# Interface mutations in a minibinder against a TM2 domain-containing protein

The binder covered a largely helical surface of a TM2 domain-containing protein from Pseudomonadota. Aromatic and aliphatic side chains dominated one end of this surface, and charged side chains were clustered toward the other.

Target sequence: MSTIVQRPPLNPYLVLAIAVAFPGAGHVVTGYPERGLRFAFFTLLFVVFTWHFSTPEQSFVGRSAGGLFVWALSIPDAYKLARVQYEQWKSKRLRG

The starting design was a 77-residue minibinder that met the target with two helices and their connecting loop.

Starting sequence: SPEKEELKIEMEELMEIQEIILEGFVDYIKNLLKNAPGGIGPPGKEIILKPVEEFVEFIAEDQEEDMPLLEEVLEED

Computed backbone of the complex, before any changes:
């Protein structure tokens, strides 16, 4: 009995928006919760690190930059998965 | 086929963007440790740089895992 999904995957642009909203969320909604958790963990870890080693006089962005880099990395990573899934679904739809 | 080549180019561009951001991340962390108030000795730098290395490896593993998925899409059934 096939578990092949005939339903379309999430719109890649929707996944992109979700990934921007929360680090790792885009991975969770595309079916990669472990990768999503790793991105969320590293984001939090490096926010704490850079906050600890920066001065209070720096801007919020300057103190949180370590986490912002990880968050910025998670966005294209999640989009890649969504794009690949969309193309896989499109190809399989033509085959029935 | 033009459509499969376009997808391949798009994925390569995304991986390149990730590499640029990762390089900037590593550079930022190294600069932060160099300029930390009061200085940070070698043991303190190791505590921070080891998780950075683990994160770099995580990104590399992700990209390696994504290649079979991309190859499957490019090989139409």
């Amino acid at each position: 009995m096939s578990t092949i999904v005939q339903r379309p995957p999430l719109n890649p642009y929707l996944v992109l928006a979700i990934a921007v909203a929360f680090p790792g969320a885009g991975h969770v909604v595309t079916g990669y919760p472990e990768r999503g958790l790793r991105f969320a963990f590293f984001t939090l870890l490096f926010v704490v690190f850079t906050w600890h080693f920066s001065t209070p006089e720096q801007s919020f962005v300057g103190r949180s930059a370590g986490g912002l880099f990880v968050w910025a990395l998670s966005i294209p990573d999640a989009y890649k998965l969504a794009r690949v899934q969309y193309e896989q679904w499109k190809s399989k739809r033509l085959r029935g | 086929s033009p459509e499969k080549e376009e997808l391949k180019i798009e994925m390569e561009e995304l991986m390149e963007i990730q590499e640029i951001i990762l390089e900037g991340f590593v550079d930022y962390i190294k600069n932060l440790l160099k300029n930390a108030p009061g200085g940070i000795g070698p043991p303190g730098k190791e505590i921070i740089l080891k998780p950075v290395e683990e994160f770099v490896e995580f990104i590399a593993e992700d990209q390696e895992e994504d290649m079979p998925l991309l190859e499957e899409v490019l090989e139409e059934d």

Every structure and binding outcome described here was predicted by computation, not measured. Each mutant was built on and compared with the baseline, the best design up to that point. Mutations always refer to the binder.

## The hydrophobic face and its charged border

The first mutant combined Leu7→Phe, Tyr28→Phe and Glu76→Ala, and was predicted to boost binding. Binder Phe7 kept the contacts with target Arg83 and Glu87 and also reached Val84. Phe28 gave up a hydrogen bond to the target's Gly62 backbone but stayed against Thr50, Ala65 and Phe69 and added Gly66. Binder position 76 remained peripheral. Broader nonpolar contact may explain the gain, and all three mutations entered the baseline.

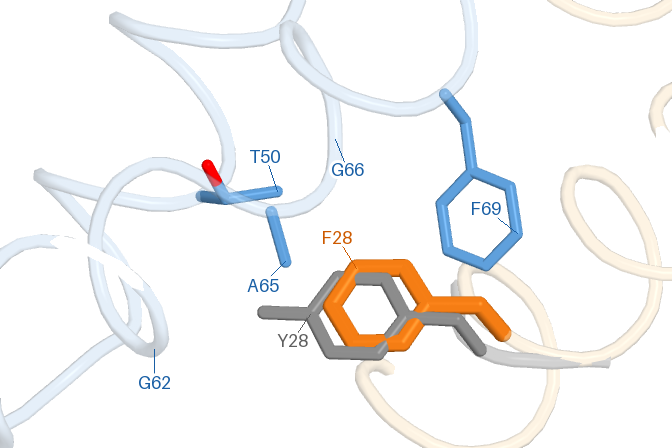
Tyr28→Phe, with the old side chain in gray, the new one in orange, and target Thr50, Gly62, Ala65, Gly66 and Phe69 in blue. Here and below, any dashes link polar atoms that lie close in one sampled model; the text follows the consensus of the predictions, so the two can differ.

Leu32→Phe with Asp62→Asn was predicted to be advantageous. Phenylalanine presented a larger surface to the same target residues, Thr50 and Phe53. Asparagine stayed beside target Arg35 without the former salt bridge, while binder Glu61 gained one with target Arg38. The two contributions could not be separated, and both mutations were carried forward.

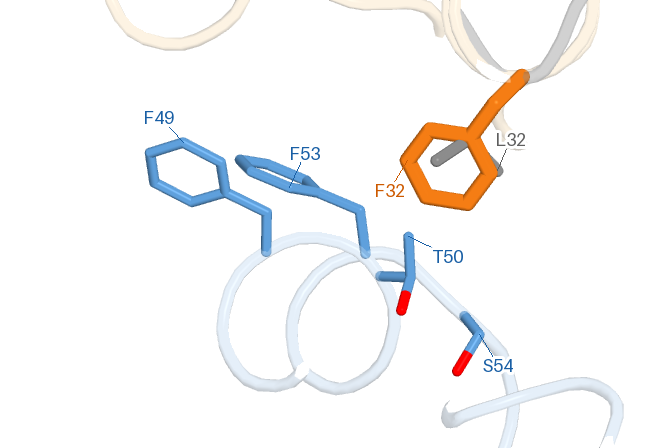
Leu32→Phe beside target Phe49, Thr50, Phe53 and Ser54.

With Phe25→Trp and Phe28→Arg, predicted binding was weaker, and the pair was discarded. Tryptophan retained the contacts with target Phe46, Gly66, Phe69 and Val70 and added a hydrogen bond to the Gly66 backbone. Arginine lost contact with target Thr50. A charge in nonpolar surroundings, or the bulk of the indole, may have outweighed the new bond.

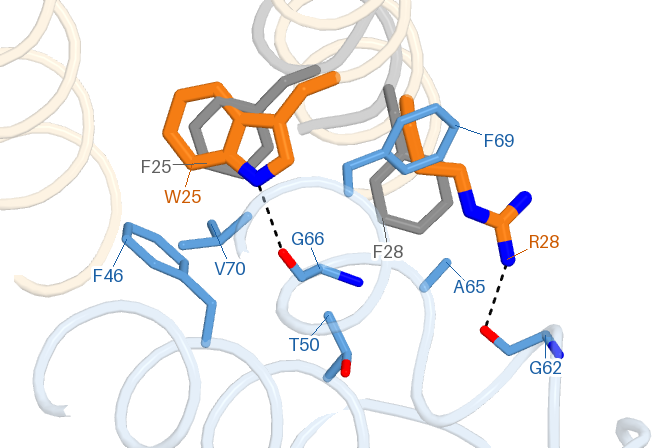
Phe25→Trp and Phe28→Arg among target Phe46, Thr50, Gly66 and Phe69.

Glu54→Arg together with Asp66→Gln was predicted to diminish binding and was not retained. Arginine only grazed target Phe42, against which the glutamate had rested. Glutamine exchanged salt bridges with target Arg35 and Lys80 for hydrogen bonds to Asp77 and Lys80, suggesting that a neutral amide was a poor substitute between two positive charges.

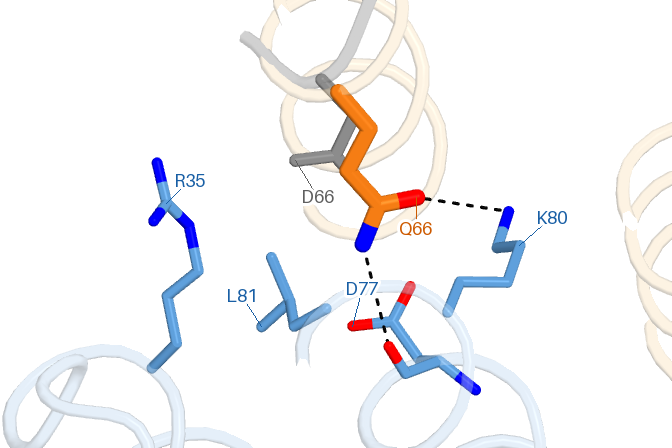
Asp66→Gln near target Arg35, Asp77, Lys80 and Leu81.

The combination of Phe32→Met, Phe55→Tyr and Phe58→Asp was predicted to be damaging, so the baseline stood. Methionine preserved the contacts with target Thr50 and Phe53, whereas tyrosine lost target Phe46. Aspartate formed a salt bridge with target Arg38 but no longer reached Arg35, Phe39 or Phe42. Reduced aromatic packing was a plausible cause.

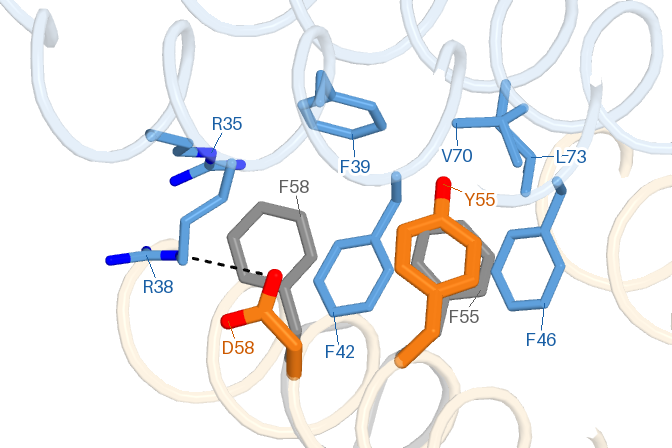
Phe55→Tyr and Phe58→Asp with target Arg38, Phe39, Phe42 and Phe46.

Gln63→Tyr and Glu65→Ser left predicted binding essentially unchanged and were not adopted. Both sat at the margin of the interface on the second helix. Tyrosine lost a glancing contact with target Lys80, and serine, like the glutamate before it, only brushed target Arg35.

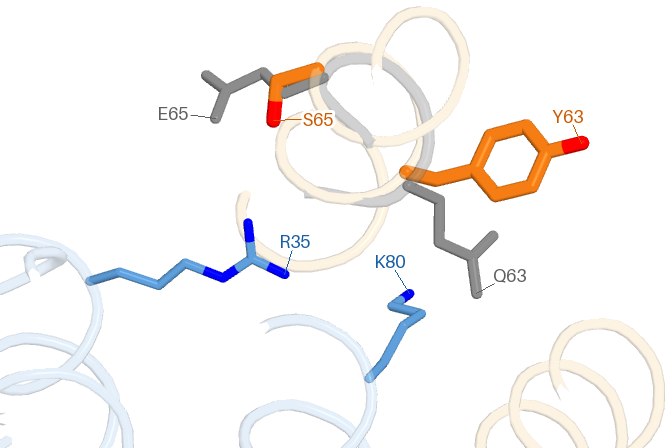
Gln63→Tyr and Glu65→Ser near target Arg35 and Lys80.

## The middle of the binder's first helix

Ile21→Gln with Gln63→Lys was predicted to be tolerated, without displacing the baseline. Glutamine remained against target Leu73 and replaced a nonpolar contact with Ala72 by a hydrogen bond to its backbone, possibly an even trade. The lysine made no lasting contact with the target.

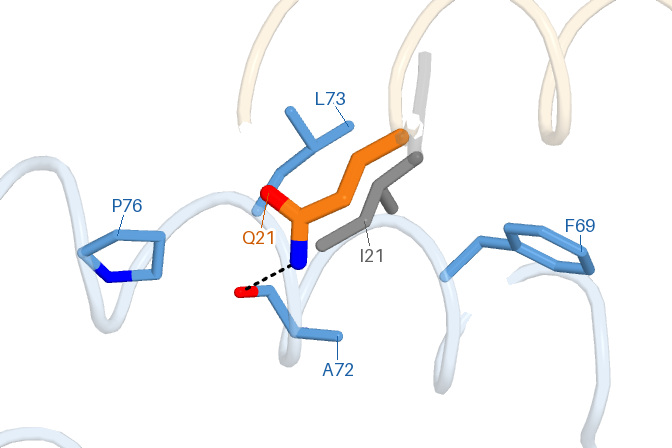
Ile21→Gln beside target Phe69, Ala72, Leu73 and Pro76.

The mutant carrying Phe25→Ile and Val73→Ile had weaker predicted binding and was set aside. Binder Ile25 still met target Phe46, Phe69 and Val70 but not Gly66. Binder Ile73 added target Val84 and Gln88, while binder Phe7, Met11 and Leu22 each lost a contact. The first helix may have been less well seated.

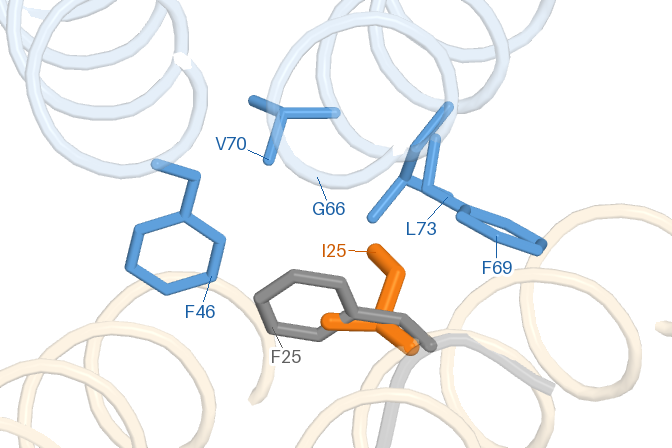
Phe25→Ile among target Phe46, Gly66, Phe69 and Val70.

Phe7→Leu, Leu14→Glu and Gln18→Asn were together predicted to be severely damaging, and none was kept. Leucine lost target Arg83 and Val84. Glutamate lost target Tyr79 and placed a negative charge near Asp77. The shorter asparagine retained target Leu73 but forfeited the Pro76 contact and the hydrogen bonds to Asp77 and Lys80. These losses along one helix probably compounded one another.

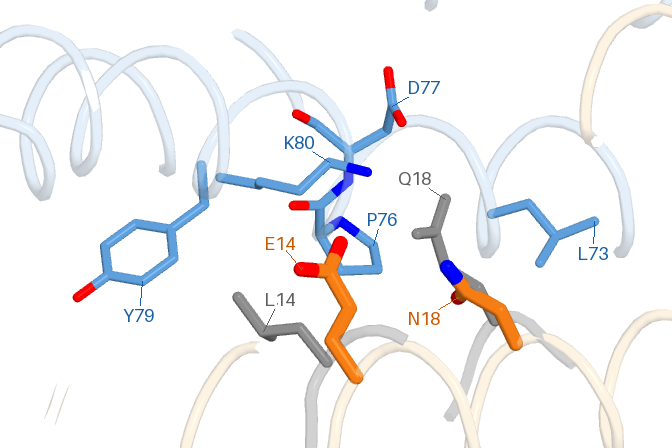
Leu14→Glu and Gln18→Asn facing target Leu73, Asp77, Tyr79 and Lys80.

Phe25→Val with Leu70→Asn was predicted to diminish binding, leaving the baseline in place. Valine reached target Phe46 and Phe69 but neither Gly66 nor Val70. Binder position 70 only skimmed target Val84 before and after, so an underfilled site at position 25 seemed the likelier cause.

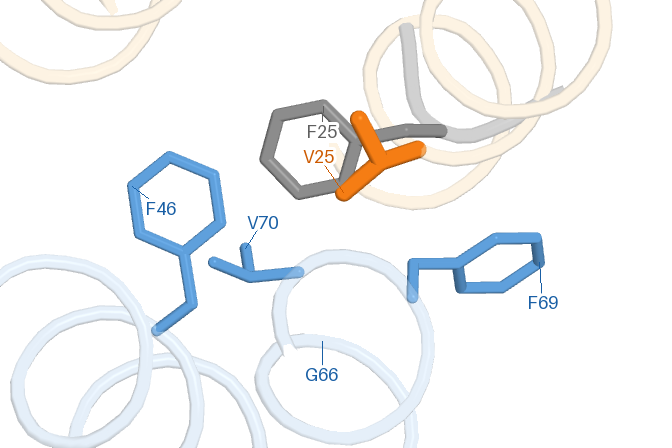
Phe25→Val with target Phe46, Gly66, Phe69 and Val70.

For Ile21→Leu and Ile48→Val, predicted binding was about that of the baseline, which was retained. Leucine still lay against target Ala72 and Leu73, and valine against target Phe49 and Phe53. Both sites appeared to accept small changes in aliphatic shape.

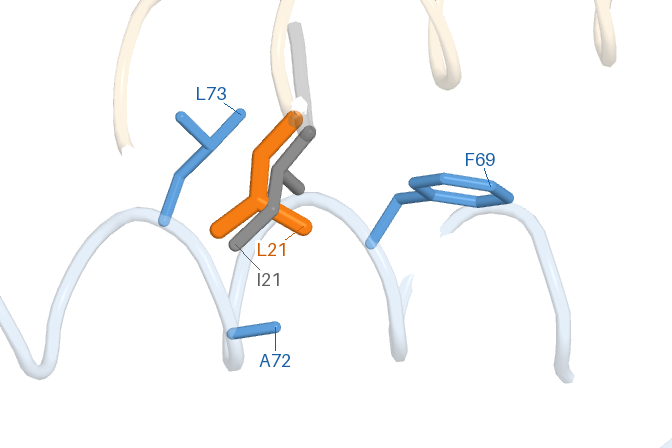
Ile21→Leu beside target Phe69, Ala72 and Leu73.

Gln18→Glu and Pro51→Gln gave stronger predicted binding, and both joined the baseline. Glutamate stayed against target Leu73, Pro76 and Asp77 and replaced the amide's hydrogen bonds with a salt bridge to Lys80, despite the like charge of Asp77. Glutamine kept the proline's contacts with target Leu45, Phe46 and Phe49. The ion pair, the removal of a proline from the second helix, or both may have helped.

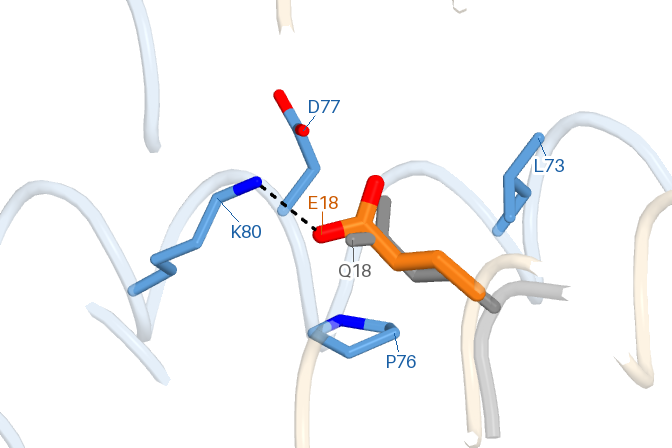
Gln18→Glu facing target Leu73, Pro76, Asp77 and Lys80.

## The connecting loop and flanking helices

The loop mutations Gly38→Lys and Ile40→Met were predicted to be neutral and were not carried forward. Binder position 38 had no persistent target contact in either form, and methionine took over the isoleucine's place against target Phe53.

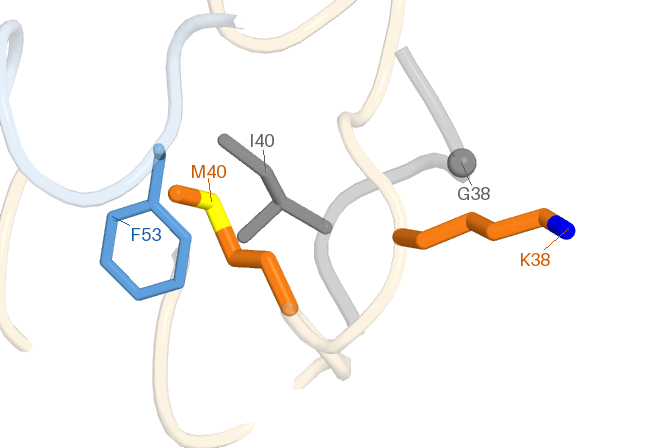
Gly38→Lys and Ile40→Met with target Phe53.

Phe7→Val combined with Gln51→Met was predicted to be damaging and was dropped. Valine kept target Glu87 but lost Arg83 and Val84, and the nearby salt bridge from binder Glu3 to target Lys90 disappeared. Methionine lost target Phe49. Thinner packing at either site could account for the result.

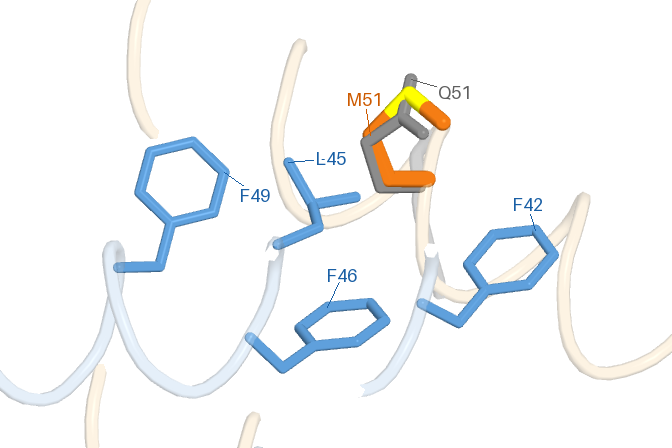
Gln51→Met near target Phe42, Leu45, Phe46 and Phe49.

Leu14→Val with Ala36→Gly made little difference to predicted binding, and the baseline was unchanged. Valine maintained the contacts with target Pro76, Tyr79 and Lys80, suggesting that a smaller nonpolar residue sufficed. Glycine removed only a marginal contact with target Phe53.

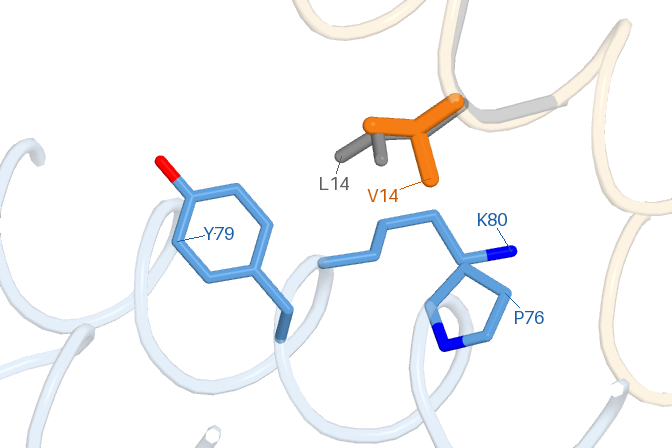
Leu14→Val beside target Pro76, Tyr79 and Lys80.

## The face of the binder's second helix

Asp66→Trp and Ala76→Val were predicted to diminish binding sharply, and neither was adopted. Tryptophan lay against target Lys80 and Val84, but the salt bridges to Arg35 and Lys80 were gone. Valine lost only a faint contact with target Ser91. As with glutamine at binder position 66, the missing negative charge was the probable cause.

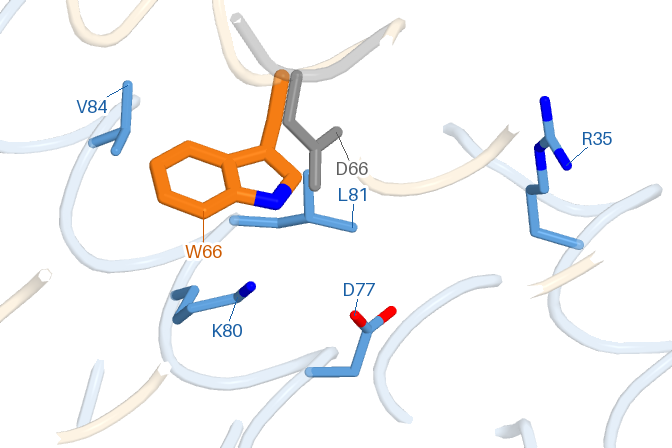
Asp66→Trp among target Arg35, Asp77, Lys80 and Val84.

Ile29→Met with Phe55→Met was predicted to be tolerated but did not replace the baseline. Binder Met55 kept target Phe42 and Val70 while losing Phe39 and Leu73. Binder Met29 kept target Phe46 and added Thr50, which may have compensated.

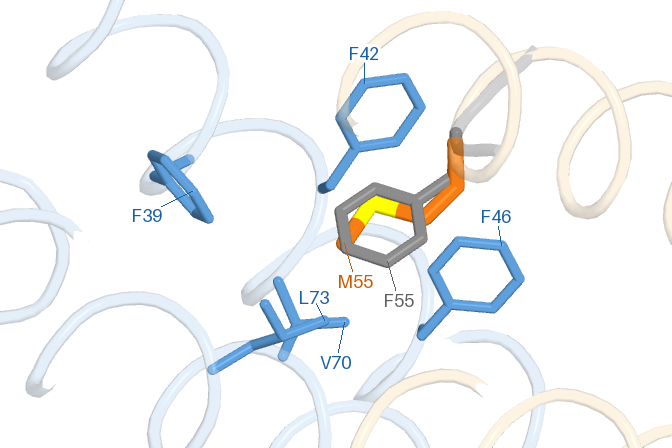
Phe55→Met with target Phe39, Phe42, Val70 and Leu73.

## The complete interface

The best design carried Leu7→Phe, Gln18→Glu, Tyr28→Phe, Leu32→Phe, Pro51→Gln, Asp62→Asn and Glu76→Ala. Its predicted binding was far stronger than that of the starting design, and its interface was modelled with confidence.

Final sequence: SPEKEEFKIEMEELMEIEEIILEGFVDFIKNFLKNAPGGIGPPGKEIILKQVEEFVEFIAENQEEDMPLLEEVLEAD

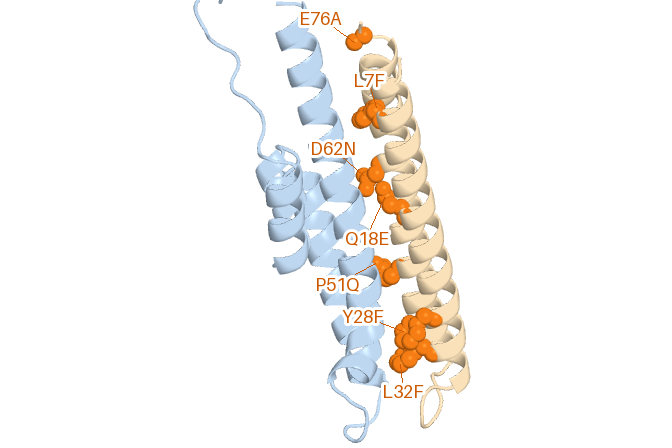
The final complex, with the target in pale blue, the binder in pale orange, and side chains that differ from the start as orange spheres.

Because mutations were always made in combination, the preferences of individual positions remain inferences. On the hydrophobic face, the predictions favored phenylalanine at binder positions 25, 28 and 32, covering target Phe46, Phe53 and Phe69, and at position 58, against target Phe39 and Phe42. Glutamine suited binder position 51. Toward the charged end, they favored binder Asp66 between target Arg35 and Lys80, binder Glu18 paired with that same lysine, an aliphatic residue at position 14, and phenylalanine at position 7 across target Arg83, Val84 and Glu87.

Binder positions 21, 29, 40, 48 and 55 accepted other side chains, and changes at the margins had little predicted effect. The predictions disfavored replacing binder Phe25 with either a larger or a smaller residue, shrinking Phe7, putting charge at the packing positions 14, 28 or 58, and removing the carboxylate of Asp66.